# Designing a nanobody against a ComFB family protein

The target is a late competence development ComFB family protein from Bacillaceae: MKVFNAMEPLVAEAINDNWSEFNLPCKCEQCKNDVFALTLNNIQPRYVSKDSGMAYVRAQYFNKQMMANIYVKIAEAVNIVAKNPQCANFQRN

The starting nanobody, numbered sequentially rather than by an antibody scheme: QVQLQESGGGSVQAGGSLRLSCVASGSNFRLIFGDWYRQAPGKQRELVAGIQIFGKTNYGDFVKGRFTISRDNAKNTVYLQMDSLKPEDTAVYYCAAEVWTEPTPLIKYWGHGTQVTVSS

The two are predicted to dock like this:
Amino acid sequence: MKVFNAMEPLVAEAINDNWSEFNLPCKCEQCKNDVFALTLNNIQPRYVSKDSGMAYVRAQYFNKQMMANIYVKIAEAVNIVAKNPQCANFQRN
Amino acid sequence: QVQLQESGGGSVQAGGSLRLSCVASGSNFRLIFGDWYRQAPGKQRELVAGIQIFGKTNYGDFVKGRFTISRDNAKNTVYLQMDSLKPEDTAVYYCAAEVWTEPTPLIKYWGHGTQVTVSS
């Protein structure tokens, strides 16, 4: 069985589009993935099984109100990662 | 509820500079979008500049690099630095903010406006 979380490409696009603006002590790929995972785990997933379902969900996010919720969750994730980076550059025992 | 208060308006000669401030006050809110609009007598209100929560900006075509919008999230303040002012920049400048408050969706608030007058 195969399903897709339609929120993954939406959140990834929002993070990528704003990445240069984030105030993080480390911007490595691991820190980016941590922001991505934290964001996804704090939003309602939208599972779909077809490309038409992916397109339907994406179309809903032309709405400024729905995108603002994504931005709020990204901002929260950035703050968490900024305070305690989990990448090899900052990891301590 | 959120309240917006503009400041920094006034009179200046052409070529001069002004810095407008818009302070958002209230409890348990997050400023997602901040905008400056202006309205000259007999004209429609027009967007001057916008800034979103992460700092990306957009400007009206007439700005042509003369104005810079910025924000200080710690102070819940949006700024408009206006340089190389021209008499046609004379208008009332309005702050607008779209604010997130749990659990409500975005709510748009407007300030009362601040007068900017540019004399030749």

Every structure and outcome here comes from computational prediction, with no laboratory measurement behind it.

## The CDR3 salt bridge and the CDR2 contacts

The first candidate carries E98D and P105N in CDR3 and is predicted to bind better. Aspartate, one carbon shorter than glutamate, keeps the salt bridge to target K64, while position 105 still only grazes target Q65. Binder L106 gains contact with target K64, although binder K108 now brings a like charge near that lysine. Either replacement could explain the gain, and both enter the parent sequence, the best design so far.

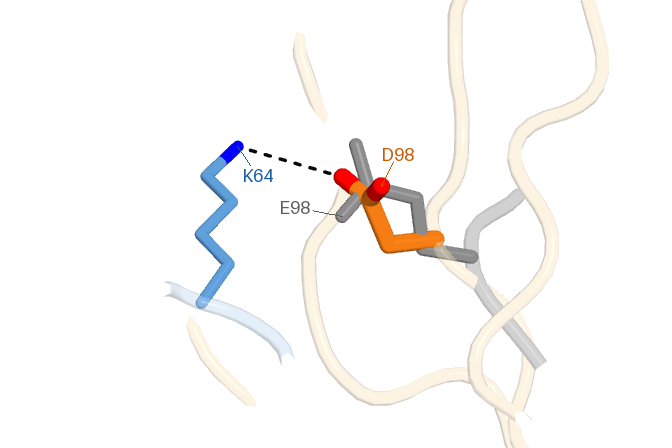
E98D beside target K64, with the old side chain in gray, the new one in orange and the target residue in blue. Here and below, any dashes link polar atoms that lie close in one sampled model; some don't hold up in repeat predictions, and the text doesn't count them.

With F54V in CDR2 and T104E in CDR3, predicted affinity is much lower. In the parent sequence, binder F54 nestles among target N18, F22, Y71, I74 and A75, and binder T104 hydrogen-bonds through its backbone to target Q65. The candidate cannot be placed reliably on the target. Valine may be too small for the ring's largely hydrophobic site, and the pair is dropped.

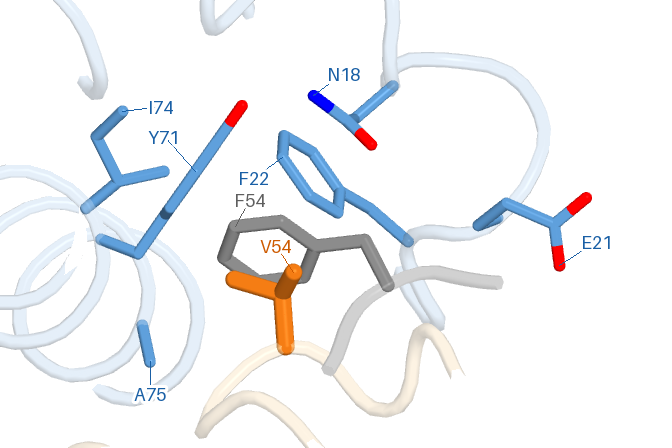
F54V with target N18, E21, F22, Y71, I74 and A75.

Combining R30L, Q52N and T104E has a positive predicted effect. In CDR1, position 30 trades a glancing contact with target A75 for one with target V72. The shorter amide of binder N52 still hydrogen-bonds to target N18 and rests against target Y71, and binder E104 keeps the backbone bond to target Q65. These similar contacts do not explain the gain, but tolerance of T104E here points to F54V as the previous candidate's problem. All three replacements join the parent sequence.

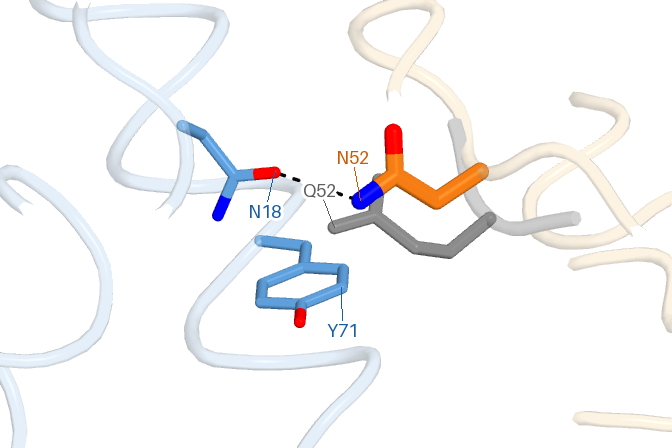
Q52N with target N18 and Y71.

## The loops along the target's helical face

The CDR1 pair L30P and I32L is strongly disfavored by the calculation. Binder L32 reaches target V72 as well as A68, but binder P30 has no lasting contact, and binder I53 loses target Y71. Proline restricts the backbone and might reshape the loop enough to disturb neighboring CDR2. Neither replacement is kept.

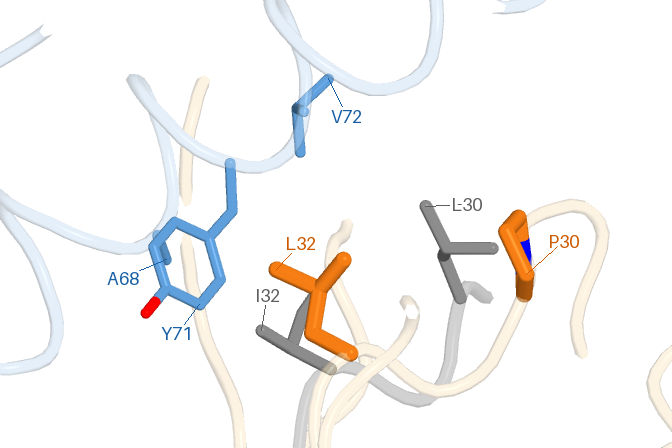
I32L and L30P with target A68, Y71 and V72.

A candidate with G55R, K56N and W100G is expected to be a much weaker binder. In the parent sequence, G55 brushes target E21, K56 touches target D17 and hydrogen-bonds to its backbone, and W100 lies across target A68, N69 and V72. The new contacts are too uncertain to read. Removing tryptophan's broad ring is a plausible cost, though the CDR2 changes may contribute, and the parent sequence stands.

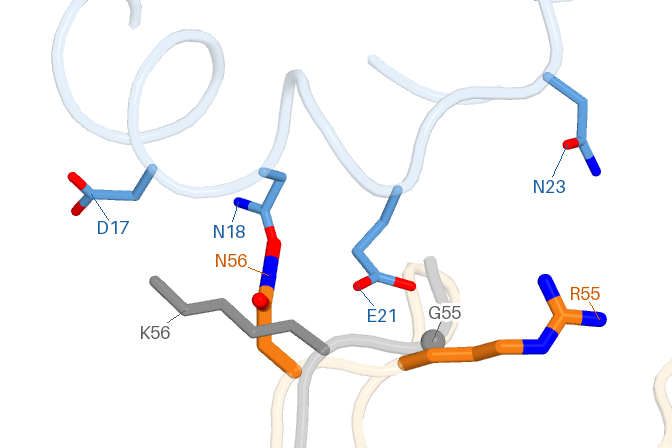
K56N and G55R with target D17, N18, E21 and N23.

Pairing F54M with L106S gives a large negative predicted effect. Binder L106 normally lies against target K64, Q65 and A68, with a backbone hydrogen bond to that glutamine. No dependable arrangement emerges for the candidate, which is set aside. Serine offers little nonpolar surface and methionine swaps a flat ring for a flexible chain, so both sites may suffer.

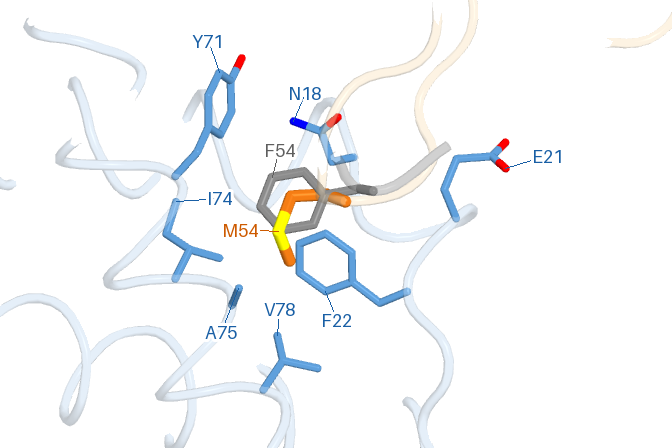
F54M with target N18, E21, F22, Y71, I74, A75 and V78.

The candidate bearing N52H, K56V and L106H is predicted to bind far worse. Its placement is uncertain, so the reasons are inferred. Histidine may not reproduce binder N52's bond to target N18, valine's side chain cannot hydrogen-bond to target D17, and position 106 now offers a polar ring where leucine met target A68. None is carried forward.

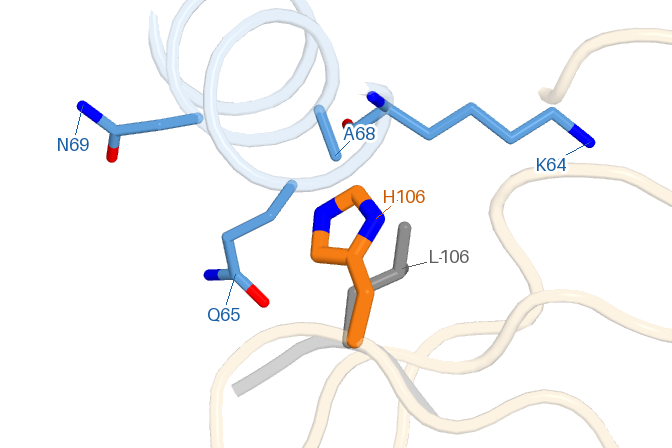
L106H laid onto the parent sequence's pose, with target K64, Q65, A68 and N69.

For I32Q, F33M and N105D together, predicted affinity is far lower. In the parent sequence, I32 covers target A68, F33 sits against target K64 and Y71, and N105 skims target Q65. The candidate has no trustworthy bound structure and is discarded. A polar glutamine and the loss of an aromatic ring may both erode CDR1's nonpolar contact surface.

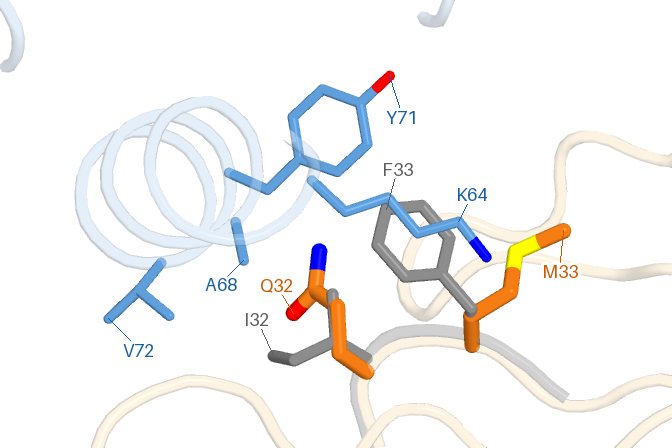
F33M and I32Q laid onto the parent sequence's pose, with target K64, A68, Y71 and V72.

The calculation heavily disfavors the combination of I32F, N105T and L106F. Binder I32 and L106 both touch target A68 in the parent sequence, so two larger rings could crowd the same spot despite being hydrophobic. Without a reliable model of this complex, that remains a guess. The parent sequence is unchanged.

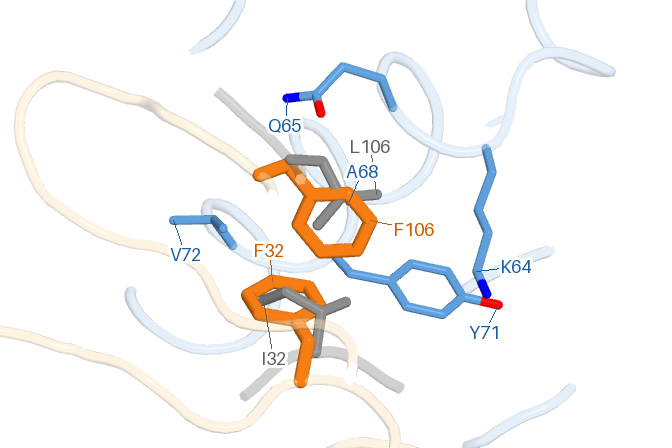
L106F and I32F with target K64, Q65, A68, Y71 and V72.

## The interface rim and CDR3

With T57S in CDR2 and P103D in CDR3, the nanobody is expected to be a stronger binder. Neither position makes sustained contact with the target before or after, so contacts cannot account for the result. An effect on loop shape or overall charge is possible. Both replacements become part of the parent sequence.

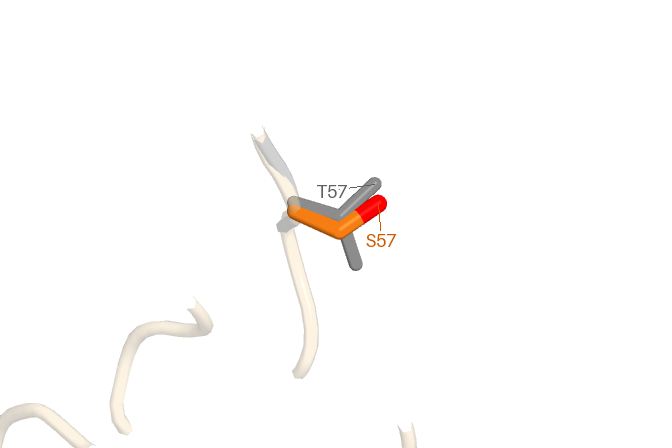
T57S, with no target residue near enough to draw.

The predicted effect of N105A with L106N is strongly negative. Binder N106 still touches target Q65 and A68 and hydrogen-bonds to target N69 and the Q65 backbone, but no longer reaches target K64. Binder A105 loses its faint contact. Elsewhere, binder I32 gains target V72, binder F33 gains target A68, and binder D35 forms a salt bridge with target K64. However, binder W100 loses target A68, and binder E104 loses its backbone bond to target Q65. The new contacts apparently fail to repay these losses, and the pair is dropped.

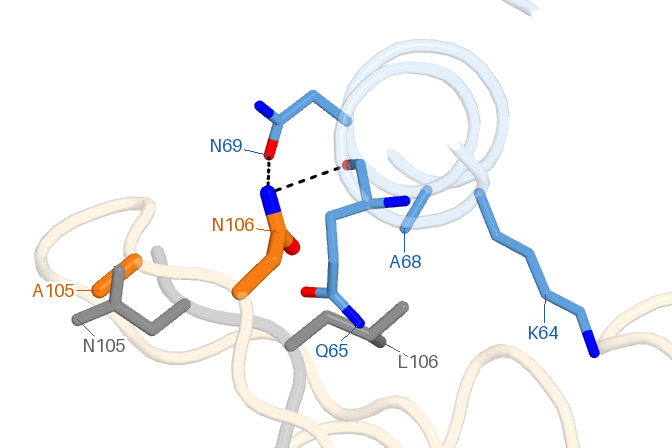
L106N and N105A with target K64, Q65, A68 and N69.

W100Y and N105G together make a candidate predicted to bind much worse. Of tryptophan's partners, target A68, N69 and V72, the smaller tyrosine retains only V72. Binder G105 has no persistent contact. Again binder D35 pairs with target K64 while binder E104 loses its bond to target Q65. This candidate and the previous one both replace N105, so that residue may help shape CDR3, although neither isolates it. The parent sequence stays.

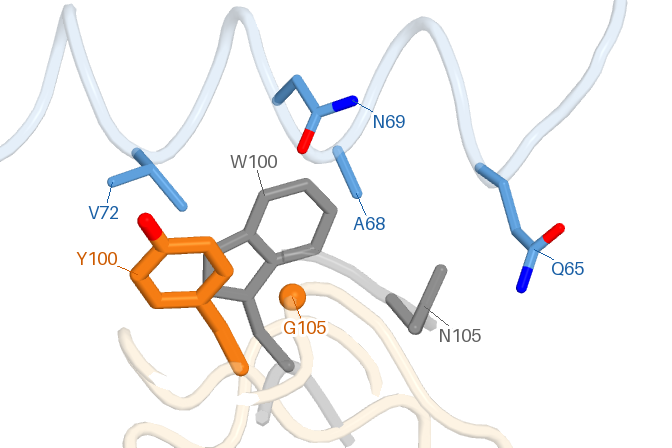
W100Y and N105G with target Q65, A68, N69 and V72.

## CDR2 and the surface around target Y71

The CDR2 replacements N52R, F54L and G55S lower predicted affinity sharply. How this candidate would sit on the target is unresolved. Arginine may be too long for the site beside target N18, leucine lacks a flat face to offer target F22 and Y71, and serine limits the backbone shapes that glycine allows. None is retained.

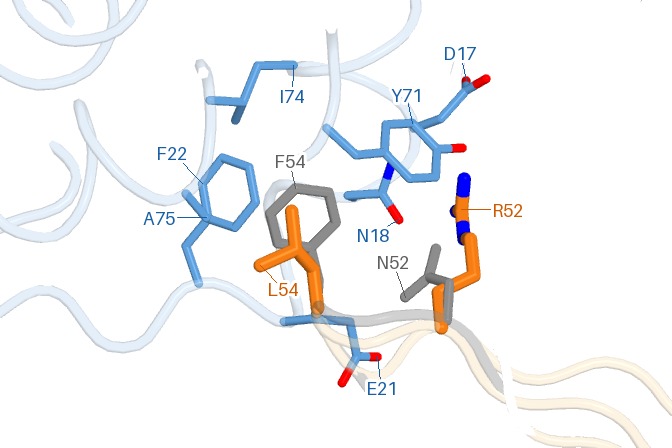
F54L and N52R laid onto the parent sequence's pose, with target D17, N18, E21, F22, Y71, I74 and A75.

A nanobody with F54I and L106I is expected to be a far weaker binder. Both positions stay hydrophobic, yet no convincing complex emerges and the pair is discarded. Isoleucine branches close to the backbone, so shape may matter as much as oiliness at one or both sites.

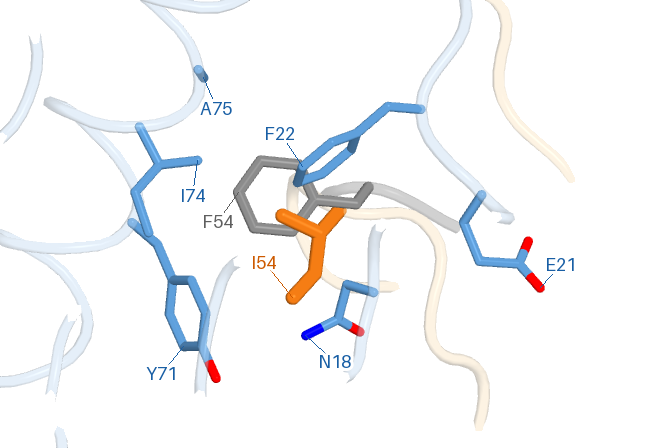
F54I with target N18, E21, F22, Y71, I74 and A75.

Together, I53L, F54H and W100Y are strongly disfavored by the calculation. Binder L53 keeps target Y71 and adds target V72. Binder H54 retains phenylalanine's partners and adds a hydrogen bond to the backbone of target Y71. Binder Y100 hydrogen-bonds to target N69 and keeps target V72, but loses target A68. Burying polar groups costs them their bonds to water, which may explain why such plausible contacts fall short. The parent sequence is kept.

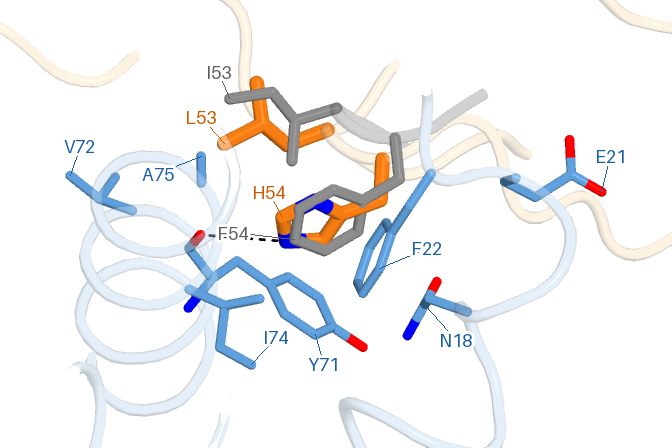
F54H and I53L with target N18, E21, F22, Y71, V72, I74 and A75.

For F54Y, K56S and D98Q, the predicted effect is large and negative. The bound arrangement is uncertain, but each replacement has a possible cost. Tyrosine adds a hydroxyl to a mostly nonpolar site, serine may not reach the backbone of target D17, and neutral glutamine cannot form a salt bridge with target K64. None is adopted.

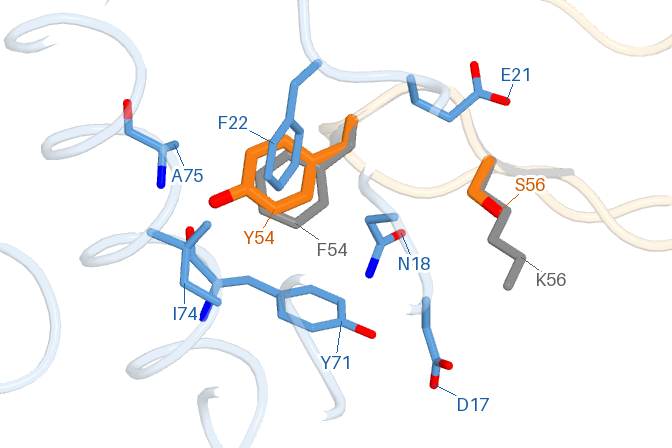
F54Y and K56S laid onto the parent sequence's pose, with target D17, N18, E21, F22, Y71, I74 and A75.

## The whole interface

The best design carries R30L, Q52N, T57S, E98D, P103D, T104E and P105N. It is predicted to bind far better than the starting nanobody, and its interface is modelled with confidence.

Its sequence: QVQLQESGGGSVQAGGSLRLSCVASGSNFLLIFGDWYRQAPGKQRELVAGINIFGKSNYGDFVKGRFTISRDNAKNTVYLQMDSLKPEDTAVYYCAADVWTEDENLIKYWGHGTQVTVSS

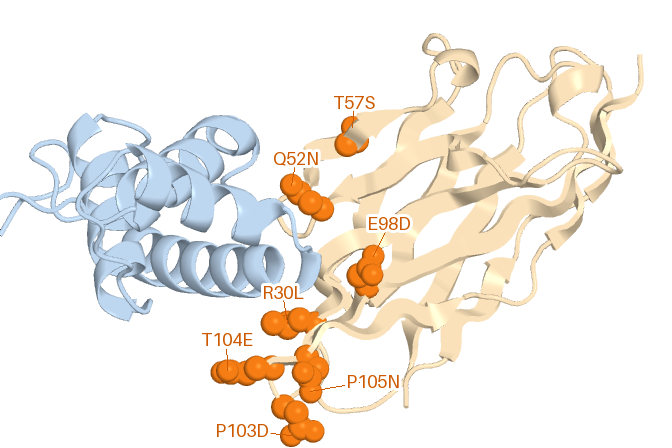
The whole final complex, with the target in pale blue, the binder in pale orange and the side chains that differ from the start as orange spheres.

The predictions favor keeping the binder's original nonpolar contacts. Phenylalanine at 54 suits the site around target F22, Y71 and I74, tryptophan at 100 spans target A68, N69 and V72, and leucine at 106 meets target K64, Q65 and A68. Binder I32, F33 and I53 complete this surface. Every candidate altering these positions is predicted to bind much worse, although each carries several replacements, so individual costs are unknown.

Around that surface, the predictions favor a short amide at binder position 52 for target N18, lysine at 56 for the backbone of target D17, and an acid at 98 for target K64. They also favor a CDR3 shape that keeps the backbone bonds from 104 and 106 to target Q65. The computed gains come from candidates that shorten a polar side chain while preserving its bond, or alter residues with little side-chain contact. The changes to avoid are those that shrink, enlarge, reshape or add polarity to the central hydrophobic side chains, even when the model offers a new hydrogen bond in return.